User: The target is cellulose synthase operon protein C from Gammaproteobacteria.

Target sequence: MSARQDDSEAVGALGQAYSQRGDRARAVAQFEKALAMAPHSSSRDKWESLLKVNRYWLLIQQGDAALKANNLAQAERFYQQARAVDNTDSYAVLGLGGCGDGAQR

Starting nanobody, numbered sequentially: QVQLQESGGGVVGPGGSLRLACAFSGRTDTLSSVAWFRQTPGEERDFVAAIFLAFGIPSYGDFVEGRFTITRDNAKNTVNLQMNFLKPEDTADYYCAAITYSRGAGEYDYWGQGTQVTVSS

Here is the predicted structure of the unmutated complex.
Amino acid sequence: MSARQDDSEAVGALGQAYSQRGDRARAVAQFEKALAMAPHSSSRDKWESLLKVNRYWLLIQQGDAALKANNLAQAERFYQQARAVDNTDSYAVLGLGGCGDGAQR
Amino acid sequence: QVQLQESGGGVVGPGGSLRLACAFSGRTDTLSSVAWFRQTPGEERDFVAAIFLAFGIPSYGDFVEGRFTITRDNAKNTVNLQMNFLKPEDTADYYCAAITYSRGAGEYDYWGQGTQVTVSS
Repeated sequence: MSARQDDSEAVGALGQAYSQRGDRARAVAQFEKALAMAPHSSSRDKWESLLKVNRYWLLIQQGDAALKANNLAQAERFYQQARAVDNTDSYAVLGLGGCGDGAQR
Repeated sequence: QVQLQESGGGVVGPGGSLRLACAFSGRTDTLSSVAWFRQTPGEERDFVAAIFLAFGIPSYGDFVEGRFTITRDNAKNTVNLQMNFLKPEDTADYYCAAITYSRGAGEYDYWGQGTQVTVSS
């Protein structure tokens, strides 16, 4: 029996709770911790999926905040990082377009 | 390509402090997180701490018990581990590791060579 694996399930469950209440930053931290503790857990696929979603939207939120603050270079960096997490979603691409269009408005 | 270099290890008495540094270079804009692990001979590697670089959000292994603090120095591309109230059981080789945004979580792509921390009475 692996006490480390049991501990990792509690960490993952806490990450899920943070994700459900919208605390994406803490969710990311907990899923990273769980995966580092138990990289071969039967819950690995679930935690990786939740980590990916929370990382993506956290980076989008930071891009949006930087864009609102007219910090266009920083917004672009955050949206590019979001695309590295998930290149299939159009939200990061729309944000990058806003970085170019924002100067017009 | 990312390179990691640890520094700051050494010998200290019980209750003492050490500050480890992990300098990372190369394509560092691709990195999501930097972590510290430790290992003693004959034992499995233990997770010590990690930091999600974009937000500076840390996580800690349970044995840390509030004694260690991981931070990022944005100006220097370094991640620091401040270790306070050190105990003999903290004696280990400490490794810095990094993961990219495009890799699956929990798989660290890059590793340093390690720095020894020895806590002796």

Model: All structures and binding effects here are predictions from model-generated interfaces, not measurements.

User: The first trial changes the binder's phenylalanine 52 to tyrosine and serine 102 to phenylalanine. In CDR2, Phe52 rests against target Val28 and Leu58; in CDR3, Ser102 grazes target Ala84. What happens?

Model: The variant is a poorer predicted binder, with no reliable pose. A hydroxyl may suit that nonpolar patch badly, or the new ring may crowd CDR3. The starting design remains the incumbent.

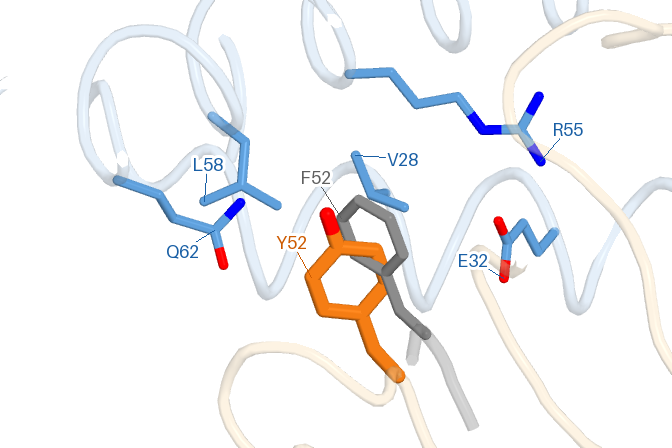
Phenylalanine 52 to tyrosine near target Val28 and Leu58, with the old side chain gray, the new orange and target residues blue. Throughout, dashed lines are the polar contacts of just the one model drawn; the discussion ignores those that don't recur across predictions.

User: What about phenylalanine 55 to isoleucine? This CDR2 ring touches target Leu58 and Gln62.

Model: The calculation strongly disfavors it and yields no dependable complex. Isoleucine is also hydrophobic, so its branched shape may be the difficulty in this setting.

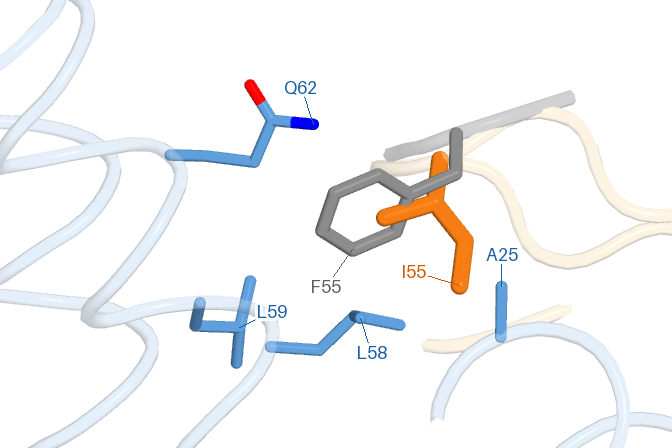
Phenylalanine 55 to isoleucine, overlaid on the earlier pose near target Leu58 and Gln62.

User: Next come alanine 54 to serine and tyrosine 101 to phenylalanine. Ala54 has no steady partner, while Tyr101 in CDR3 lies against target Leu59, Gln81 and Val85.

Model: This is a better predicted binder and becomes the incumbent. Phe101 keeps those neighbors and adds a backbone hydrogen bond to target Arg55. Ser54 brushes target Phe78 and Gln81, while binder Glu107 loses its salt bridge to target Arg44. Dropping the hydroxyl may suit the largely nonpolar site, but either mutation could be responsible.

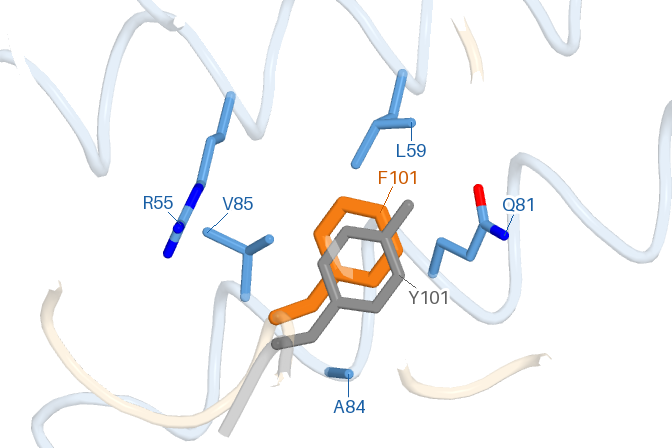
Tyrosine 101 to phenylalanine among target Arg55, Leu59, Gln81 and Val85.

User: And phenylalanine 101 to threonine, replacing that ring beside target Leu59, Gln81 and Val85?

Model: It is a much poorer predicted binder, without a trustworthy pose. Threonine is probably too small and polar to cover the surface the ring occupies.

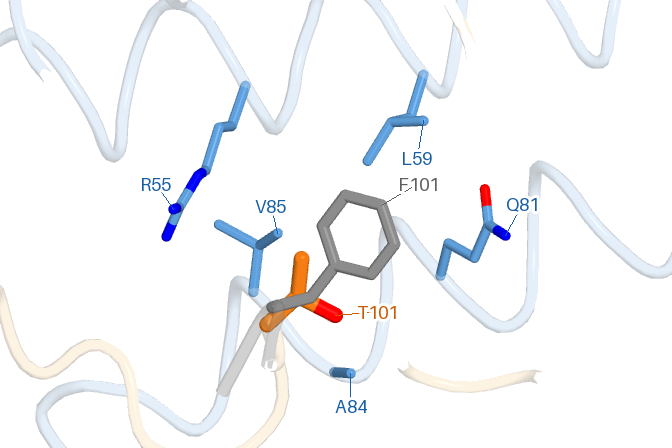
Phenylalanine 101 to threonine, overlaid on the earlier pose near target Leu59, Gln81 and Val85.

User: How do isoleucine 57 to methionine and serine 59 to phenylalanine fare? In CDR2, Ile57 meets target Ala25, Arg26 and Ala29, and Ser59 meets target Lys33.

Model: The pair is strongly disfavored, and its placement is uncertain. Longer or bulkier side chains may not fit so close to the target helix.

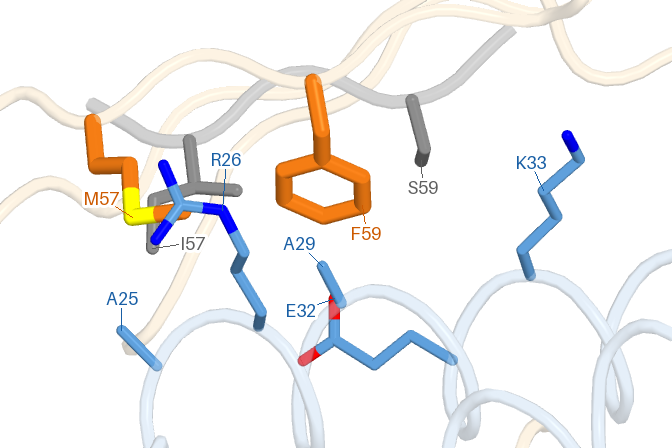
Isoleucine 57 to methionine and serine 59 to phenylalanine near target Ala25, Ala29 and Lys33.

User: Consider phenylalanine 101 to tyrosine with alanine 105 to glutamate. Phe101 occupies the site by target Leu59 and Val85; Ala105 in CDR3 lightly touches target Leu35, Arg44 and Glu48.

Model: The result is a far poorer predicted binder with no settled pose. Tyrosine is workable in the starting design, so suspicion falls on the new acid, which target Glu48 could repel, though neither mutation is isolated.

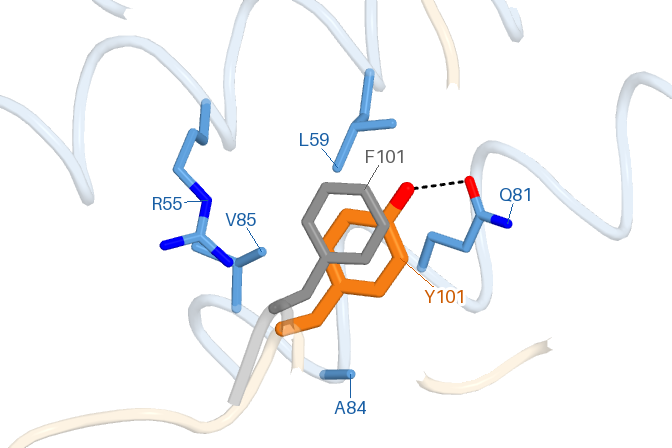
Phenylalanine 101 to tyrosine beside target Leu59, Gln81 and Val85.

User: What of arginine 103 to tyrosine and tyrosine 108 to asparagine, both in CDR3? Arg103 makes a backbone hydrogen bond with target Arg55, and Tyr108 leans on target Ala36.

Model: The calculation heavily disfavors them and cannot place the binder reliably. Asparagine may cover Ala36 poorly. A backbone bond needs no particular side chain, so any cost at 103 might involve loop shape.

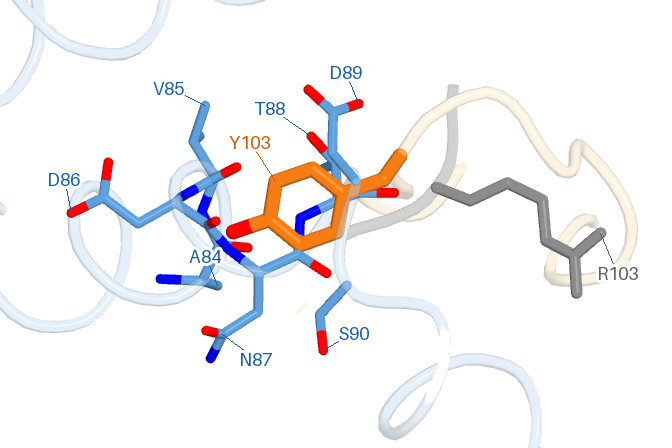
Arginine 103 to tyrosine, overlaid on the earlier pose near target Ala84, Val85 and Asp86.

User: Another trial combines isoleucine 99 to phenylalanine with phenylalanine 101 to tyrosine. Ile99 in CDR3 skims target Arg55, and Phe101 contacts target Leu59, Gln81 and Val85.

Model: This is a much poorer predicted binder, lacking a credible pose. A ring at 99 may crowd the loop, but the restored hydroxyl could contribute too.

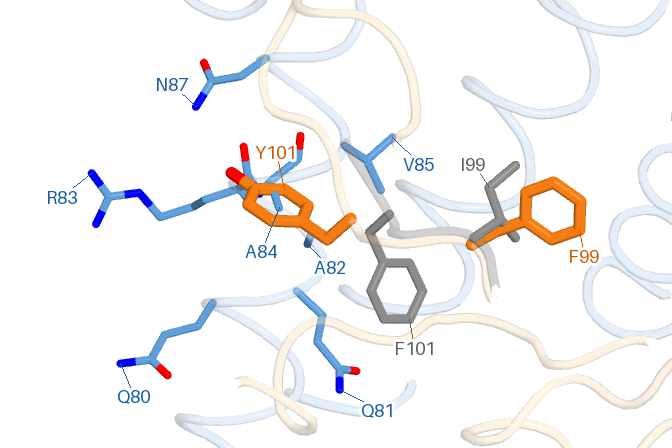
Isoleucine 99 to phenylalanine and phenylalanine 101 to tyrosine, overlaid on the earlier pose near target Gln81 and Val85.

User: And serine 32 to threonine with serine 59 to aspartate? Ser32 in CDR1 hydrogen-bonds to target Glu32, and Ser59 adjoins target Lys33.

Model: They are strongly disfavored, and no dependable pose emerges. Aspartate could in principle pair with the lysine, but binder Asp62 is already nearby, and threonine adds bulk. The cause remains unresolved.

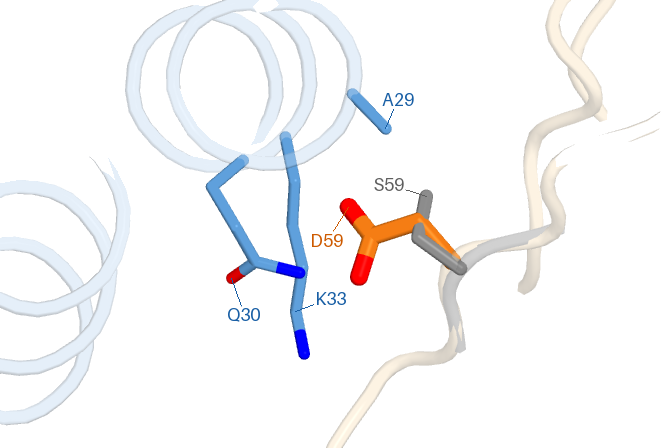
Serine 59 to aspartate, overlaid on the earlier pose near target Ala29 and Lys33.

User: What about serine 33 to threonine and alanine 105 to tyrosine? Ser33 in CDR1 hydrogen-bonds to target Glu32; Ala105 grazes target Leu35, Arg44 and Glu48.

Model: The variant is a poorer predicted binder. Thr33 keeps the bond and nestles against Glu32. Tyr105 reaches target Leu35, Leu51 and Arg55, hydrogen-bonding to Arg55 and, through backbone, to Arg44. Binder Ile57 loses target Ala29, perhaps reflecting a shift, but these richer contacts do not explain the decline.

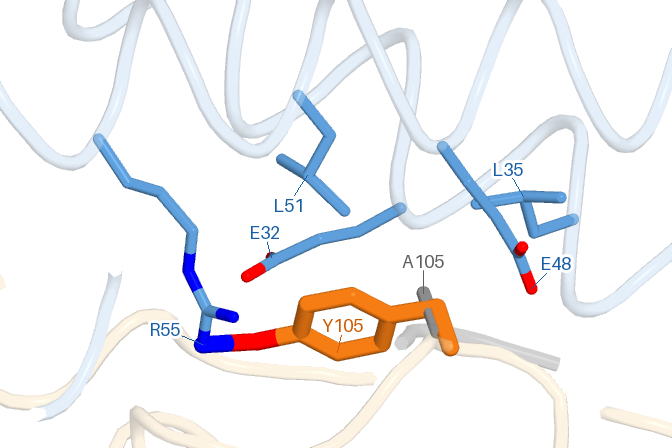
Alanine 105 to tyrosine among target Leu35, Leu51 and Arg55.

User: Now phenylalanine 52 to leucine, alone. The ring sits against target Val28 and Leu58.

Model: The calculation strongly favors it, making this the incumbent. Leu52 contacts target Ala25 instead. A smaller, still hydrophobic side chain may let CDR2 settle more comfortably against the helix.

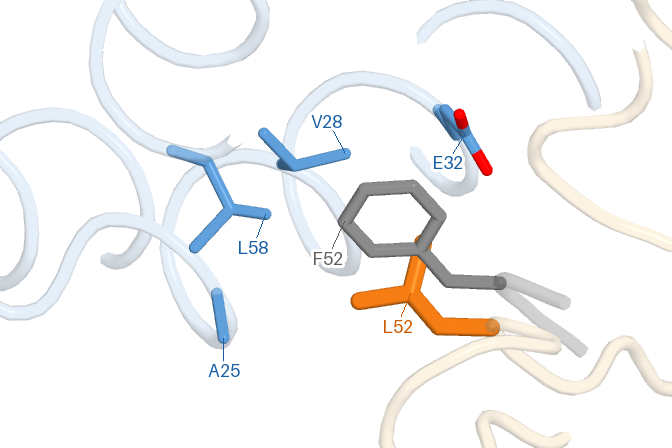
Phenylalanine 52 to leucine near target Ala25, Val28 and Leu58.

User: How about aspartate 29 to asparagine and serine 32 to phenylalanine, in CDR1? Asp29 has a backbone hydrogen bond with target Gln81, and Ser32 bonds to target Glu32.

Model: That makes a poorer predicted binder. Asn29 only brushes Gln81, while Phe32 presses against target Val28, Glu32 and Arg55. Binder Leu52 moves from target Ala25 to Val28, and binder Asp62 gains a salt bridge to target Lys33. The ring may displace its neighbors, or the lost Gln81 bond may matter.

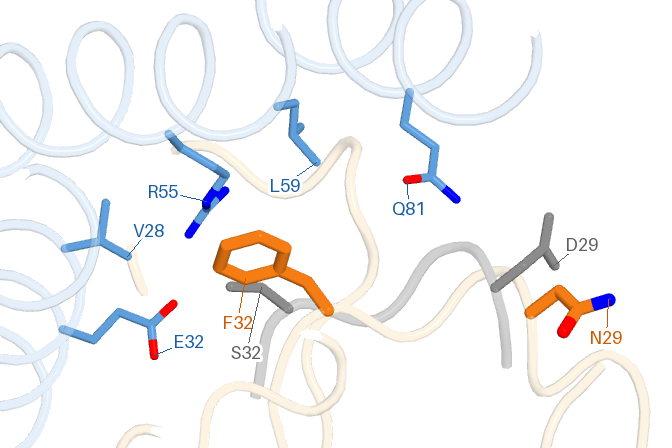
Aspartate 29 to asparagine and serine 32 to phenylalanine near target Glu32, Arg55 and Gln81.

User: Take leucine 52 to threonine with serine 54 to lysine. Leu52 touches target Ala25, and Ser54 skims target Gln62.

Model: The pair is heavily disfavored, with no convincing pose. Threonine offers less nonpolar surface and lysine adds length and charge; either could unsettle CDR2.

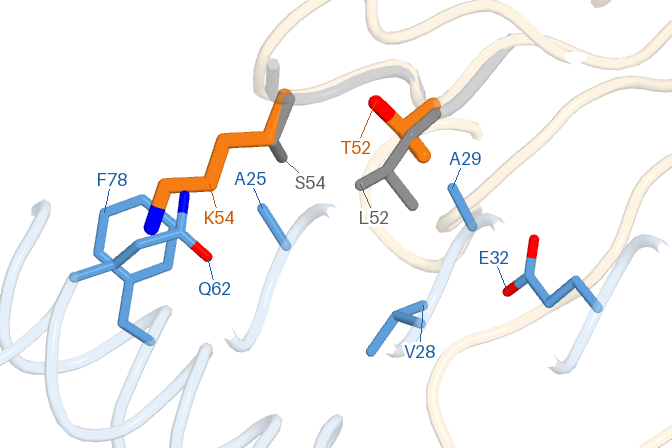
Leucine 52 to threonine and serine 54 to lysine, overlaid on the earlier pose near target Ala25 and Gln62.

User: And aspartate 29 to serine with serine 59 to phenylalanine? Their present partners are target Gln81, through a backbone bond, and target Lys33, respectively.

Model: This is a far poorer predicted binder that cannot be placed reliably. Both variants carrying Phe59 fare badly, suggesting limited room there, though each has a second mutation.

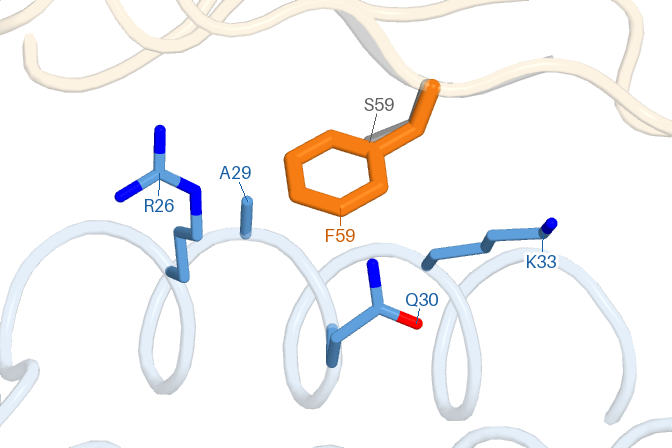
Serine 59 to phenylalanine, overlaid on the earlier pose near target Ala29 and Lys33.

User: What happens with serine 32 to alanine and phenylalanine 55 to valine? Ser32 hydrogen-bonds to target Glu32, and Phe55 covers target Ala25, Leu58 and Gln62.

Model: The calculation favors the pair, which becomes the incumbent. Ala32 rests against target Arg55, and Val55 only grazes the ring's former partners. Binder Ser54 gains hydrogen bonding to target Gln62, Leu52 reaches target Val28, and framework Glu44 forms a salt bridge with target Arg4. Binder Phe47 loses target Met37, Ser59 loosens from target Lys33, and Phe101 loses its backbone bond.

Smaller side chains may let the binder reseat. Since isoleucine at 55 fares badly in the starting design, any benefit of valine may depend on its exact size or on the surrounding mutations.

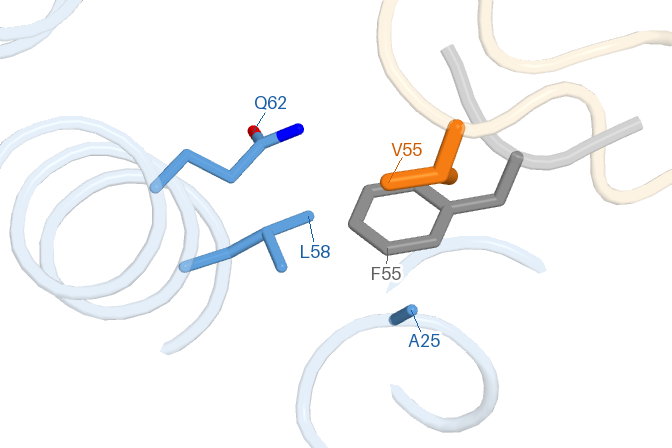
Phenylalanine 55 to valine near target Ala25, Leu58 and Gln62.

User: Next are serine 54 to glutamate and serine 59 to alanine. Ser54 hydrogen-bonds to target Gln62 through side chain and backbone; Ser59 skims target Ala29 and Lys33.

Model: The variant is a poorer predicted binder. Glu54 keeps only slight contact with Gln62, while Ala59 settles against Lys33. Binder Tyr108 gains a hydrogen bond to target Glu32, but binder Glu44 loses its bridge to target Arg4. Losing the Gln62 bonds is a plausible cost.

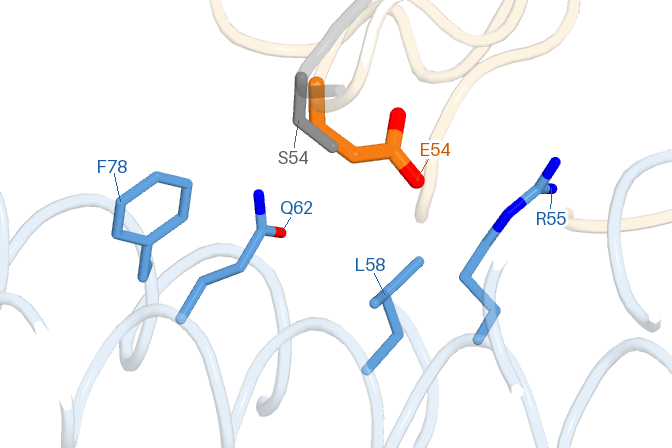
Serine 54 to glutamate near target Leu58, Gln62 and Phe78.

User: What about alanine 32 to serine and alanine 105 to glutamate? Ala32 touches target Arg55, and Ala105 touches target Glu48.

Model: The calculation strongly disfavors them. Ser32 merely brushes target Glu32 and Arg55, binder Ser59 regains target Lys33, and Glu105 lies against Glu48. Repulsion between these acids would fit both trials with Glu105, although neither isolates it.

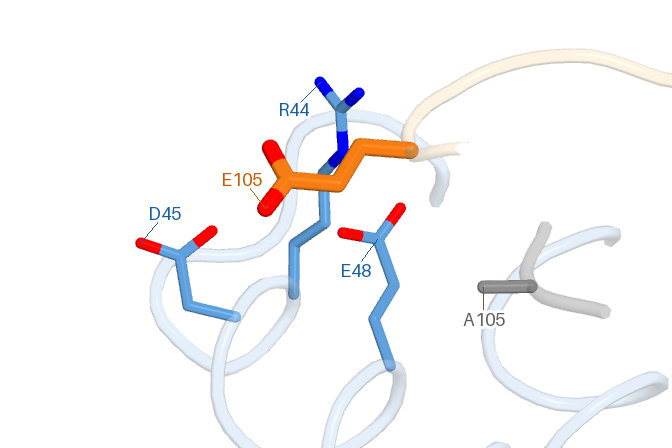
Alanine 105 to glutamate near target Arg44, Asp45 and Glu48, with the earlier binder overlaid on the new pose.

User: And serine 54 to lysine alone, replacing the hydrogen-bond partner of target Gln62?

Model: It is a much poorer predicted binder, with no reliable pose. A long, charged side chain probably cannot reproduce serine's close fit. Lysine may therefore also account for the earlier result alongside Thr52.

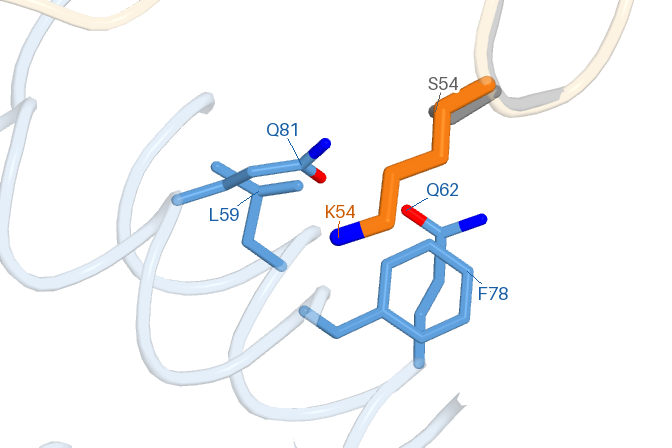
Serine 54 to lysine, overlaid on the earlier pose near target Gln62, Phe78 and Gln81.

User: How does leucine 52 to phenylalanine fare here? Leu52 now lies against target Val28 and Ala29.

Model: It is disfavored by the calculation. The ring reaches target Val28, Arg55, Leu58 and Leu59. Binder Ser33 gains a hydrogen bond to target Arg55, and Ala50 meets target Glu32. However, binder Ser54 switches from target Gln62 to Gln81, Asp29 loses its Gln81 bond, and Ala32 leaves Arg55. The bulk apparently rearranges neighboring contacts, consistent with leucine's earlier advantage.

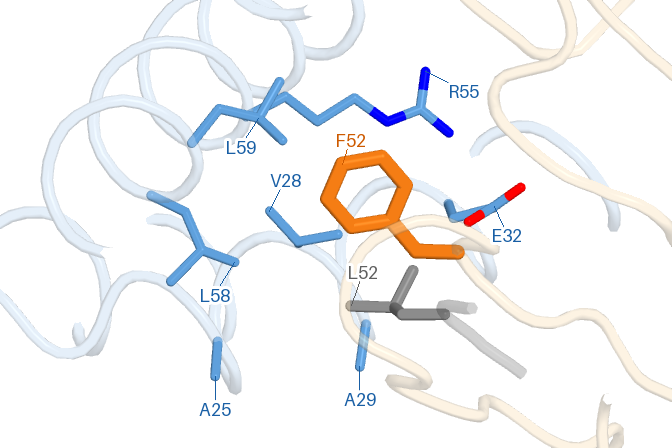
Leucine 52 to phenylalanine among target Val28, Arg55, Leu58 and Leu59.

User: Which design is best overall, and what does this target want?

Model: The incumbent, carrying Ala32, Leu52, Ser54, Val55 and Phe101, is a far better predicted binder than the start, with a confidently modelled interface.

Final sequence: QVQLQESGGGVVGPGGSLRLACAFSGRTDTLASVAWFRQTPGEERDFVAAILLSVGIPSYGDFVEGRFTITRDNAKNTVNLQMNFLKPEDTADYYCAAITFSRGAGEYDYWGQGTQVTVSS

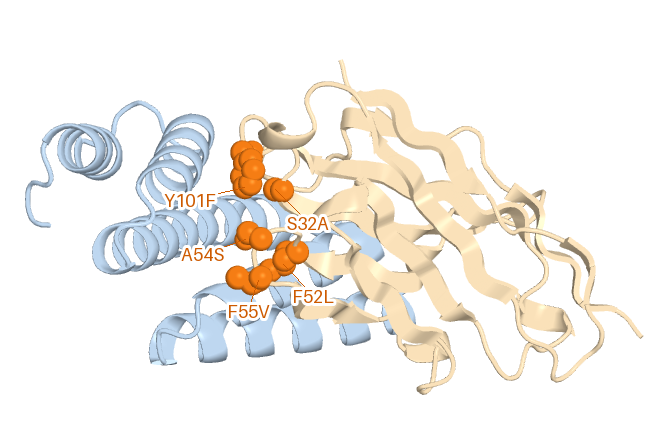
The final complex, with the target pale blue, the binder pale orange and the changed side chains as orange spheres.

The predictions favor an aromatic ring at binder position 101 against target Arg55, Leu59, Gln81 and Val85, and leucine at 52 against target Val28 and Ala29. They favor serine at 54, bonding to target Gln62, and the combination of alanine at 32 with valine at 55.

Around these, binder Asp29 and Ser33 hydrogen-bond to target Gln81 and Glu32, while Phe37, Phe47 and Ile57 supply nonpolar contact with target Ala36, Lys33 and Ala25. Binder Glu44, Asp62 and Glu107 pair with target Arg4, Lys33 and Arg44, respectively.

The predictions disfavor a ring at binder position 52, lysine at 54, threonine at 101 and, in the starting context, isoleucine at 55. On evidence from paired mutations only, they also argue against bulk at 32 or 59 and glutamate at 54 or 105. Overall, they favor compact side chains beside the target helices, with the ring at 101 retained.